# Reading an antibody interface against a halobacterial output domain-containing protein

The starting design is an antibody Fv, a heavy and a light variable domain modelled with both chains resting against a halobacterial output domain-containing protein.

Target sequence: MATLQAATTSTGAIVSDPQAVRELCESYCFGTLDWEVTDDGELTIWGFDDFEVYEARENGLPDYAGGIVTHEFLRELADHLEADEELDIQTAGFTKCRFPVLAKRYVVRDGEVLHTDLSSPEPIDE

Starting design: VH: EVQLVQSGAEVKKPGSSVKVSCKASGGNFSDYAISWVRQAPGQGLEWMGVILLFFDITNYAQKFQGRVTITADESTSTAYMELSSLRSEDTAVYYCARNQHESKYPFDFAYWGQGTLVTVSS VL: NFMLTQPHSVSESPGKTVTISCTRSSGSISRYRLQWYQQRPGSAPTTVIYDFINRPSGVPDRFSGSIDSSSNSASLTISGLKTEDEADYYCQSAKEADLIAVFGGGTKLTVL

Modelled complex:
């Protein structure tokens, strides 16, 4: 199987309690992705990896045995966005021939999490 | 086998430039990250910059921004580091280093070149 | 950016245990993968620990890594010291998403 390379970026979203969200994010591990919550409460996520989240162990290292918990993290996060705020997280992945093989998007807003991937392309004129 | 073979030692005058090559063998060249690390005599290791070959993206340590350029040639599986406006304090051994095979993490320097001594003297 | 601080030197007798610390100046230590390298005079560095705790094939199990979130530090522990362990040791970490790597200042280990 060809080697998969990926990148993830997000928009910024204002969170209701910046310190609570920093603590939430510190209870998880994001692979080589990084995150920031500014003093003004803006959360962003970015890096050169797939968006796969693990719980952090007490020492801060990832709990691989617990498996990927991306959806659990996002559900928790959804309760912390300011009203009318949206966090849009997009991931693209490619083979070494730069043929795209992965595209996924999570949108966190209004207390819910929406997910889209490459499974069902739609006609542009309908 | 993974090997990183660097170009030979160089003696340069202040104000000139040097370009060090690093030929990689083993694996698929474009899957890796190549970093350049230098070590002045009697001093520690100093990271200079990286190229992510898959994305063709570079980044440099702030100290070297504006003087260093890292490039690669896929057809020859060779990475290059060019340092301009050389000064005597740039005298060092320059290493190329590559991340671990099949790893997405660019900064676990599993493979190192043999080093290239660059001497800057008048 | 951030700095990694190591002691300049450590020494210990053969058969004993030594611990070399590496303290990160900003950002939680556990968020950013950390490596340890051994360098003997005249040679390129070699990895003894990667990703905080893992040993590459061929590295003896008397080399171990750990982290301490309360002091924001990582440690390399070498038990059963041998004279061949006398070398310079560097920790190295990164802000991976920003493509920045940093080495610690290095620690000279003397085995007396």
């Amino acid at each position: 199987m060809a080697t998969l390379q990926a990148a993830t970026t997000s928009t910024g979203a204002i969170v209701s309690d910046p310190q609570a969200v920093r603590e939430l994010c510190e209870s998880y591990c994001f692979g080589t992705l990084d995150w920031e919550v500014t003093d003004d409460g803006e959360l962003t996520i970015w890096g050169f990896d797939d968006f796969e989240v693990y719980e952090a162990r007490e020492n801060g290292l990832p709990d691989y045995a617990g498996g990927i918990v991306t959806h659990e993290f996002l559900r928790e996060l959804a309760d912390h966005l300011e009203a009318d705020e949206e966090l849009d997280i997009q991931t693209a992945g490619f083979t070494k021939c730069r043929f795209p093989v992965l595209a996924k998007r999570y949108v966190v807003r209004d207390g819910e999490v929406l997910h889209t991937d490459l499974s069902s392309p739609e006609p542009i004129d309908e | 086998e993974v090997q990183l073979v660097q170009s030979g030692a160089e003696v340069k005058k202040p104000g000139s430039s040097v370009k060090v090559s690093c030929k990689a063998s083993g694996g698929n060249f474009s899957d890796y990250a190549i970093s350049w690390v230098r070590q002045a005599p009697g001093q520690g290791l100093e990271w200079m910059g990286v190229i992510l070959l898959f994305f063709d993206i570079t980044n440099y340590a702030q100290k070297f921004q504006g003087r260093v350029t890292i490039t690669a040639d896929e057809s020859t599986s060779t990475a290059y580091m060019e340092l301009s406006s050389l000064r005597s304090e740039d005298t060092a051994v320059y290493y190329c280093a590559r991340n671990q095979h099949e790893s997405k993490y660019p900064f676990d320097f599993a493979y190192w070149g043999q080093g290239t001594l660059v001497t800057v003297s008048s | 950016n951030f700095m990694l601080t190591q002691p300049h030197s450590v020494s210990e007798s053969p058969g004993k245990t030594v611990t070399i610390s590496c303290t990160r100046s900003s950002g939680s230590i556990s968020r950013y993968r950390l490596q340890w390298y051994q360098q003997r005079p005249g040679s390129a560095p070699t990895t003894v620990i990667y990703d905080f705790i893992n040993r590459p094939s061929g590295v003896p199990d008397r080399f171990s890594g750990s982290i301490d979130s309360s002091s924001n530090s990582a440690s390399l522990t070498i038990s059963g010291l041998k004279t061949e362990d006398e070398a310079d040791y560097y920790c190295q970490s990164a802000k991976e998403a920003d493509l920045i790597a940093v080495f610690g200042g290095g620690t000279k280990l003397t085995v007396l």

Every structure and outcome here comes from computation, and none from experiment. Residues are numbered sequentially along each chain, not by an antibody scheme.

The heavy chain lays its hydrophobic CDR-H2 loop against target Gln5, Phe48 and the stretch from Phe94 to Arg98. The light chain's CDR-L1 and CDR-L3 gather around strands carrying target Asp34, Trp35 and Trp46, while CDR-L2 meets target Leu61.

## 1. Heavy F55Y

How would heavy F55Y change the interaction with the target? It is predicted to weaken it.

Heavy Phe55, in CDR-H2, rests against target Gln5 and Phe48. Tyrosine keeps the Phe48 contact and hydrogen-bonds to the backbone of target Ala6, but leaves Gln5. Elsewhere, light Lys95 gains a salt bridge to target Asp34, while heavy Leu52, heavy Tyr105 and light Ile67 lose their packing against target Phe48, Thr32 and Asn59, respectively. Accommodating the hydroxyl may cost more in fit than the polar contacts repay. Phenylalanine stays.

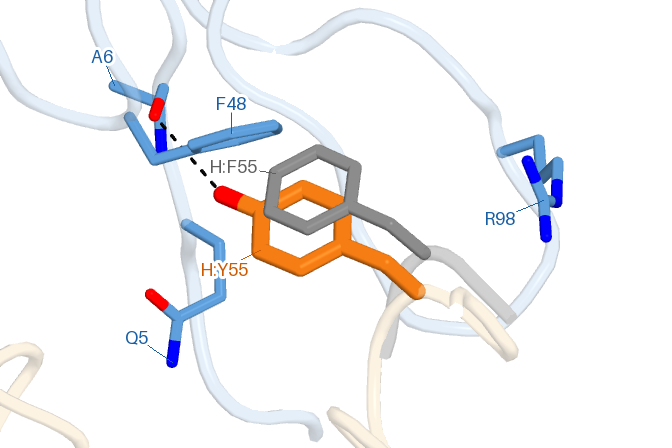
Heavy F55Y, with the old side chain gray, the new one orange, and target Gln5, Ala6, Phe48 and Arg98 blue. These views use one predicted model apiece and draw its polar contacts as dashes; a bond that most other predictions lack is treated as absent in the text.

## 2. Heavy F54L

Is the heavy F54L mutant a gain or a loss for binding? By prediction, a large loss.

Heavy Phe54, also in CDR-H2, touches target Gln5, Phe94, Lys96 and Arg98. Leucine retains Gln5, Lys96 and a backbone hydrogen bond to Arg98, but no longer packs against Phe94 or Arg98. The light Lys95 salt bridge appears again, and heavy Leu52 and light Ile67 lose the same contacts as before. The site seems to need a broad, flat ring to lie against the target's aromatic and arginine side chains.

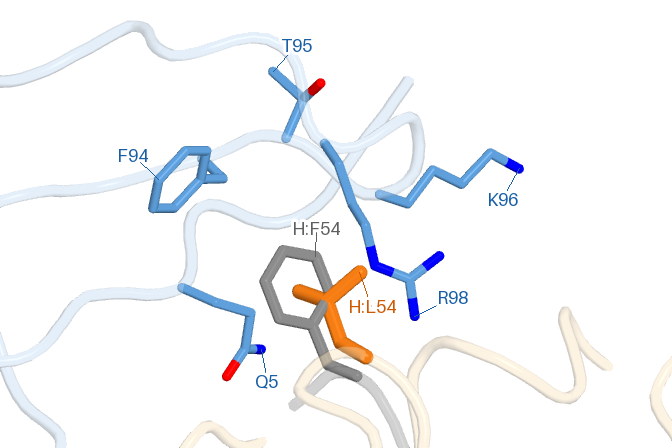
Heavy F54L among target Gln5, Phe94, Lys96 and Arg98.

## 3. Light A97N

Does light A97N leave the target bound more firmly than the best design so far does? No, it is expected to be held far less firmly.

Light Ala97, in CDR-L3, sits against target Asp34 and Trp46. The asparagine mutant cannot be placed reliably on the target, so its contacts are unknown. A spot that suits a methyl group plausibly lacks the room, or the hydrogen-bonding partners, for a larger amide.

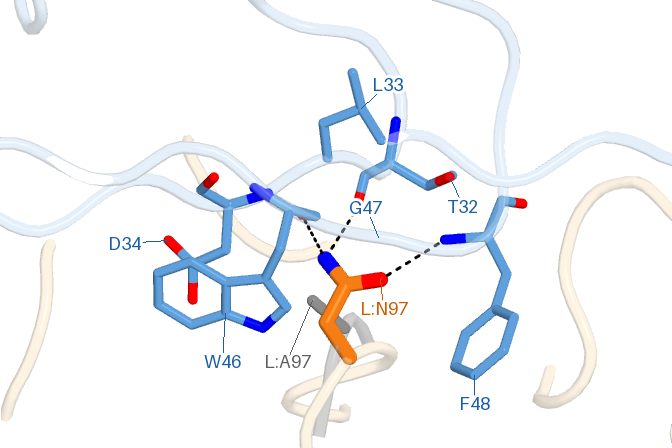
Light A97N beside target Leu33, Asp34, Trp46 and Phe48.

## 4. Light R31H

What does light R31H do to binding? It sharply erodes predicted binding.

Light Arg31, in CDR-L1, forms a salt bridge with target Asp34, hydrogen-bonds to the backbone of target Trp35 and lies against that residue. Histidine is shorter and mostly uncharged at neutral pH, so it probably cannot fill these roles. No trustworthy arrangement of the complex emerges to confirm this.

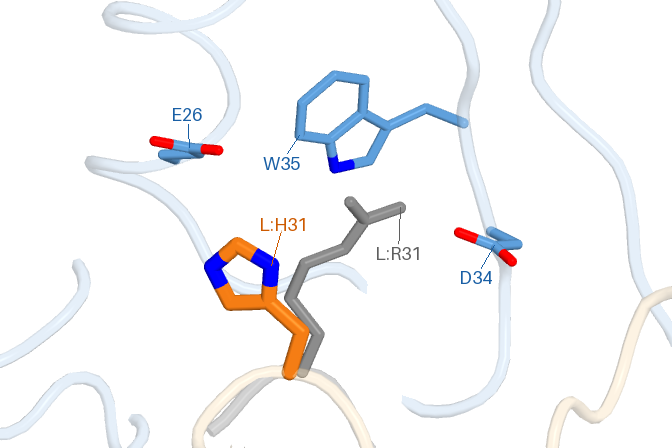
Light R31H laid onto the earlier design's pose, near target Glu26, Asp34 and Trp35.

## 5. Light R33Y

Is the light R33Y mutant an improvement over the best design so far? No, it is computed to be a long step backward.

Light Arg33, in CDR-L1, only grazes target Thr32, yet with tyrosine there the binder's position becomes uncertain. So faint a contact does not explain the loss. The arginine might support neighbouring loops or supply useful positive charge near an acidic target.

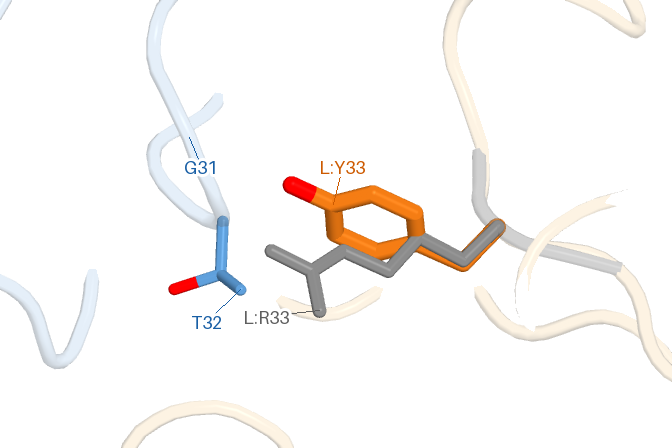
Light R33Y laid onto the earlier design's pose, beside target Gly31 and Thr32.

## 6. Light R31L

Does light R31L make this a weaker binder? Yes, much weaker in the prediction.

Leucine could in principle offer target Trp35 a hydrophobic surface, as light Arg31 does. Its side chain cannot pair with target Asp34 or donate a hydrogen bond, however, and the mutant finds no convincing placement. Hydrophobic character alone appears insufficient here.

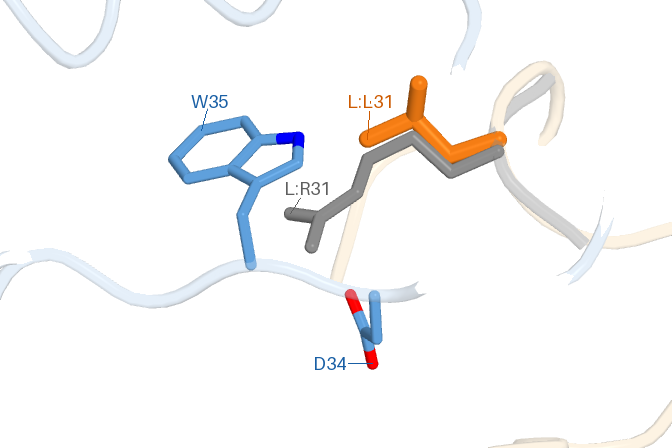
Light R31L laid onto the earlier design's pose, next to target Asp34 and Trp35.

## 7. Heavy F55D

How would heavy F55D change the interaction? It is expected to weaken it greatly.

The ring lying against target Gln5 and Phe48 gives way to a short, charged side chain, and the resulting complex is too uncertain to read. Aspartate probably loses the aromatic packing, and it would be costly to strip of water beside target Phe48. The starting design remains the best design so far.

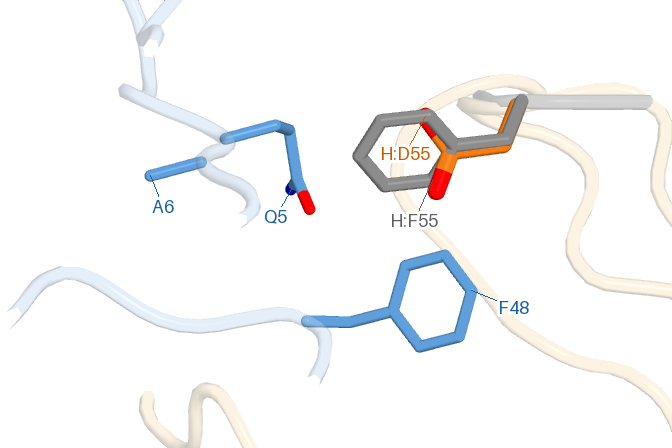
Heavy F55D laid onto the earlier design's pose, with target Gln5, Ala6 and Phe48.

## 8. Heavy K104R

Would you call heavy K104R a gain or a loss for binding? By prediction, a gain.

Heavy Lys104, in CDR-H3, only brushes target Leu4 and Asp49. Arginine forms a salt bridge with Asp49. Since the charge is unchanged, the benefit likely comes from geometry: arginine reaches farther, and its flat guanidinium group pairs well with a carboxylate. K104R is carried forward.

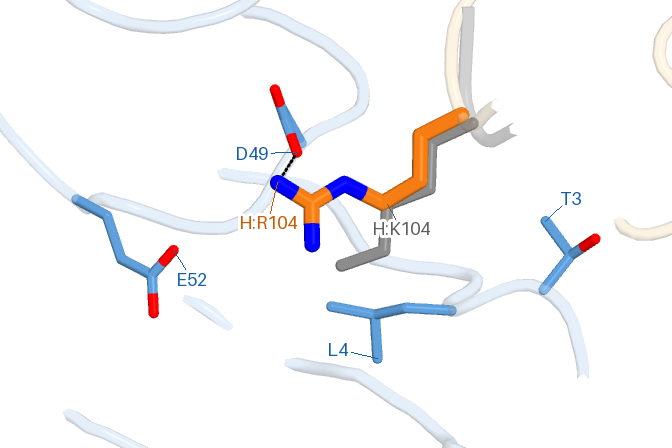
Heavy K104R with target Thr3, Leu4, Asp49 and Glu52.

## 9. Heavy S103N

Does heavy S103N leave the target bound more firmly than the best design so far does? No, about as firmly, as modelled.

Neither serine nor asparagine makes a lasting target contact from this CDR-H3 position. Exchanging small polar residues seems to matter little while the side chain is unengaged. The edit is not kept.

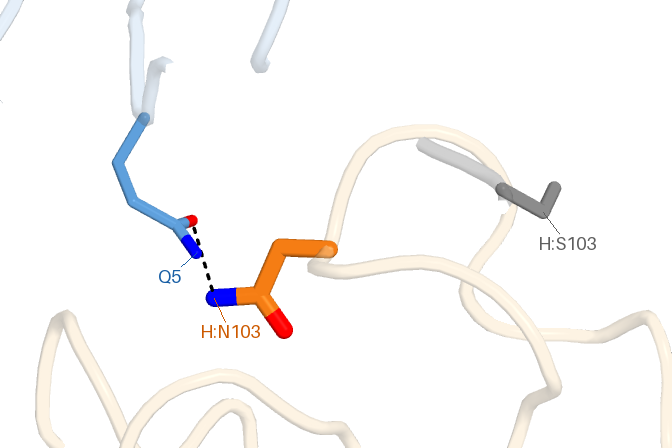
Heavy S103N near target Gln5, with the old binder laid onto the new pose.

## 10. Heavy F55S

Briefly, how does heavy F55S change binding? It severely erodes computed binding.

In the best design so far, heavy Phe55 leans on target Phe48. Serine removes the ring, and no dependable binding arrangement results. Because serine is neutral, the earlier aspartate result probably reflects more than charge. Together with tyrosine, these mutants suggest that the position prefers a large, wholly nonpolar side chain.

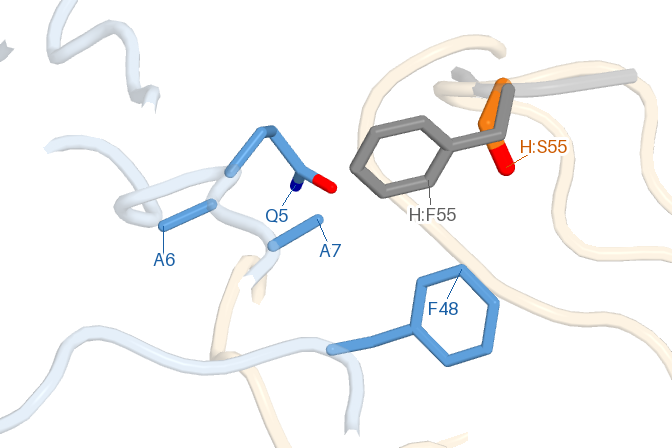
Heavy F55S laid onto the earlier design's pose, by target Gln5, Ala6, Ala7 and Phe48.

## 11. Light R31I

Is the light R31I mutant an improvement over the best design so far? No, it is predicted to be a major step backward.

Light Arg31 now bridges to target Glu26 as well as Asp34, while keeping its hydrogen bond and packing with target Trp35. The mutant's contacts cannot be established. Isoleucine, branched and uncharged, presumably shares leucine's inability to satisfy this acidic patch.

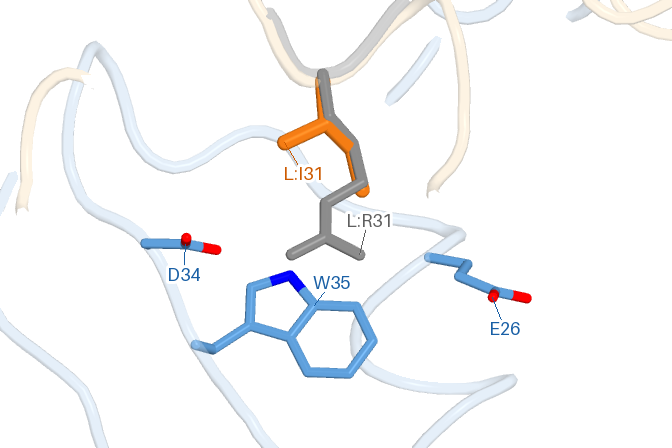
Light R31I with target Glu26, Asp34 and Trp35.

## 12. Heavy D31G

Does heavy D31G make this a weaker binder? No, a stronger one is predicted.

Heavy Asp31, in CDR-H1, has a backbone hydrogen bond with target Gln5, which glycine preserves. The gains lie elsewhere: heavy Phe54 regains contact with target Lys96, and heavy Glu74, in the framework, forms a salt bridge with target Arg98. Removing the side chain and its charge, or loosening the backbone, may let the heavy chain settle more favorably. D31G is carried forward alongside K104R.

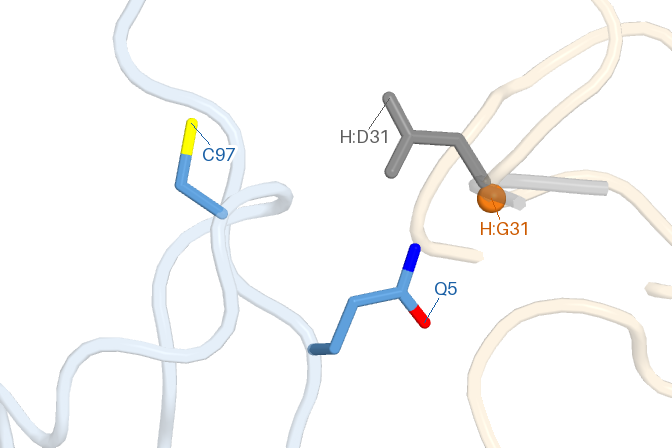
Heavy D31G beside target Gln5 and Cys97.

## 13. Heavy S103N

How would heavy S103N change the interaction now that heavy Gly31 is in place? It is predicted to weaken it greatly.

In this background, heavy Ser103 sits against target Leu4, and the asparagine mutant has no reliable placement. The same edit made little difference when the serine was free of the target. D31G may have brought this part of CDR-H3 close enough that a larger side chain no longer fits, so tolerance in one design need not carry over to the next. Serine stays.

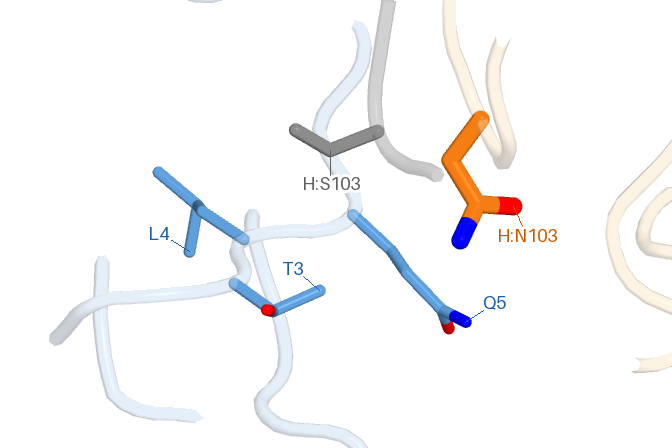
Heavy S103N with target Thr3, Leu4 and Gln5.

## 14. Heavy G31F

Is the heavy G31F mutant a gain or a loss for binding? As computed, a large loss.

Phenylalanine spreads across target Thr3, Gln5, Thr95 and Lys96, and light Lys95 gains its salt bridge to target Asp34. However, glycine's backbone hydrogen bond with target Gln5 disappears, and heavy Phe55 loses touch with target Ala6. The ring may wedge the surfaces out of their preferred fit. With glycine ahead of both aspartate and phenylalanine, smallness seems to suit this position.

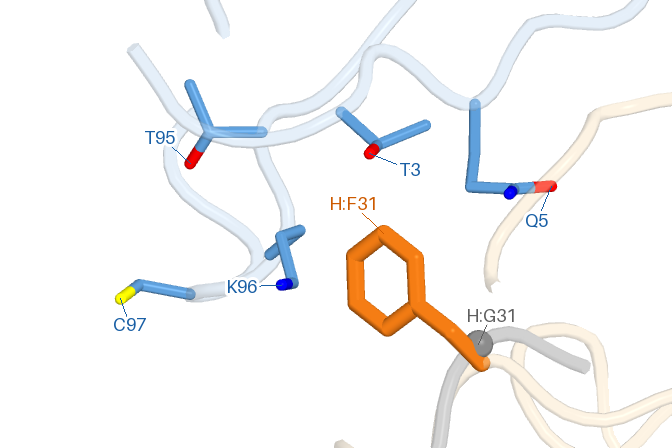
Heavy G31F among target Thr3, Gln5, Thr95 and Lys96.

## 15. Light R31M

Does light R31M leave the target bound more firmly than the best design so far does? No, far less firmly, according to the prediction.

Methionine is long and flexible like arginine, but lacks the charged tip that engages target Glu26, Asp34 and the Trp35 backbone. As with histidine, leucine and isoleucine, the modelled complex is uncertain. Reach apparently needs to come with positive charge and hydrogen-bond donors.

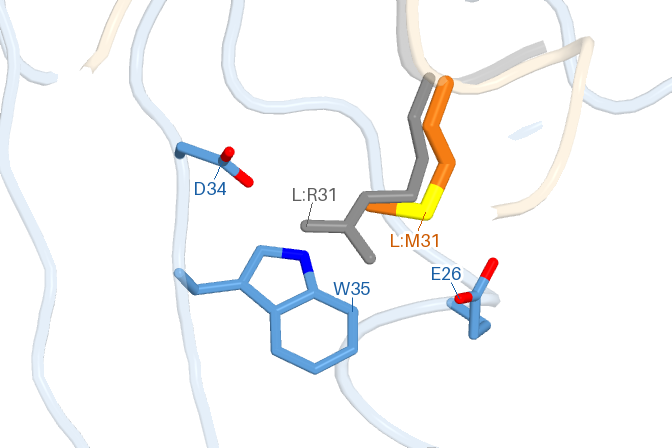
Light R31M laid onto the earlier design's pose, near target Glu26, Asp34 and Trp35.

## 16. Heavy P106T

In short, what does heavy P106T do to binding? It boosts predicted binding.

Heavy Pro106, in CDR-H3, has no persistent target contact, and threonine only skims target Thr32. Its neighbour, heavy Tyr105, leaves Thr32 and hydrogen-bonds to target Gln5. Meanwhile, heavy Gly31 gives up its backbone bond with Gln5, and light Ser30 parts from target Gly60. Releasing proline's constraint on the backbone may let the loop rearrange, though the contacts do not fully explain the net gain. P106T is kept.

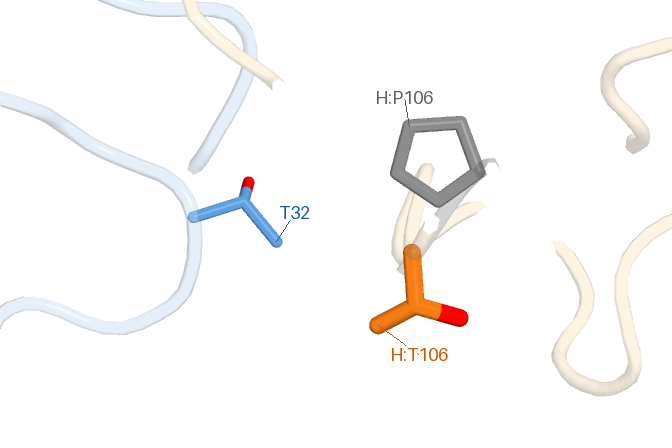
Heavy P106T near target Thr32, with the old binder laid onto the new pose.

## What this target wants from a binder

The best design overall combines heavy D31G, K104R and P106T. It ranks far above the start in predicted binding, and its interface is modelled with confidence.

Final design: VH: EVQLVQSGAEVKKPGSSVKVSCKASGGNFSGYAISWVRQAPGQGLEWMGVILLFFDITNYAQKFQGRVTITADESTSTAYMELSSLRSEDTAVYYCARNQHESRYTFDFAYWGQGTLVTVSS VL: NFMLTQPHSVSESPGKTVTISCTRSSGSISRYRLQWYQQRPGSAPTTVIYDFINRPSGVPDRFSGSIDSSSNSASLTISGLKTEDEADYYCQSAKEADLIAVFGGGTKLTVL

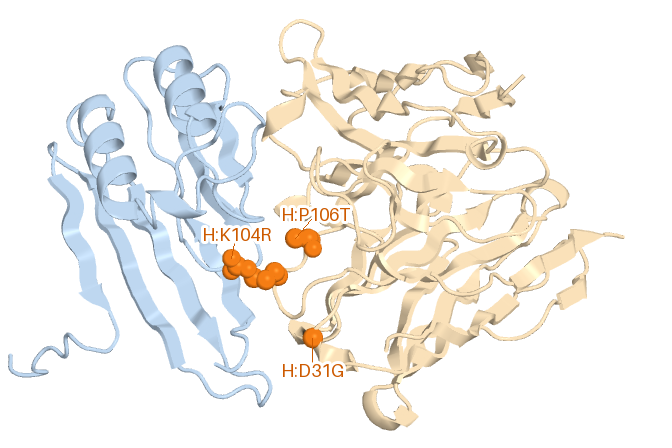
The whole final complex, with the target pale blue, the binder pale orange and the side chains that differ from the start as orange spheres.

The predictions favor phenylalanine at heavy 54, against target Phe94 and Arg98, and at heavy 55, against target Phe48. They favor arginine facing the target's acids, with light 31 at Asp34 and heavy 104 at Asp49. Light Arg33 is also preferred over tyrosine, for reasons its contacts leave unclear.

Around these anchors, they favor small residues: glycine at heavy 31, alanine at light 97 and, once that glycine is present, serine at heavy 103. Threonine is preferred to proline at heavy 106, perhaps for the loop shape it allows.

They argue against uncharged replacements for light Arg31, a smaller side chain at heavy 54, polar groups at heavy 55, and added bulk where small residues meet the target, even when that bulk brings new contacts.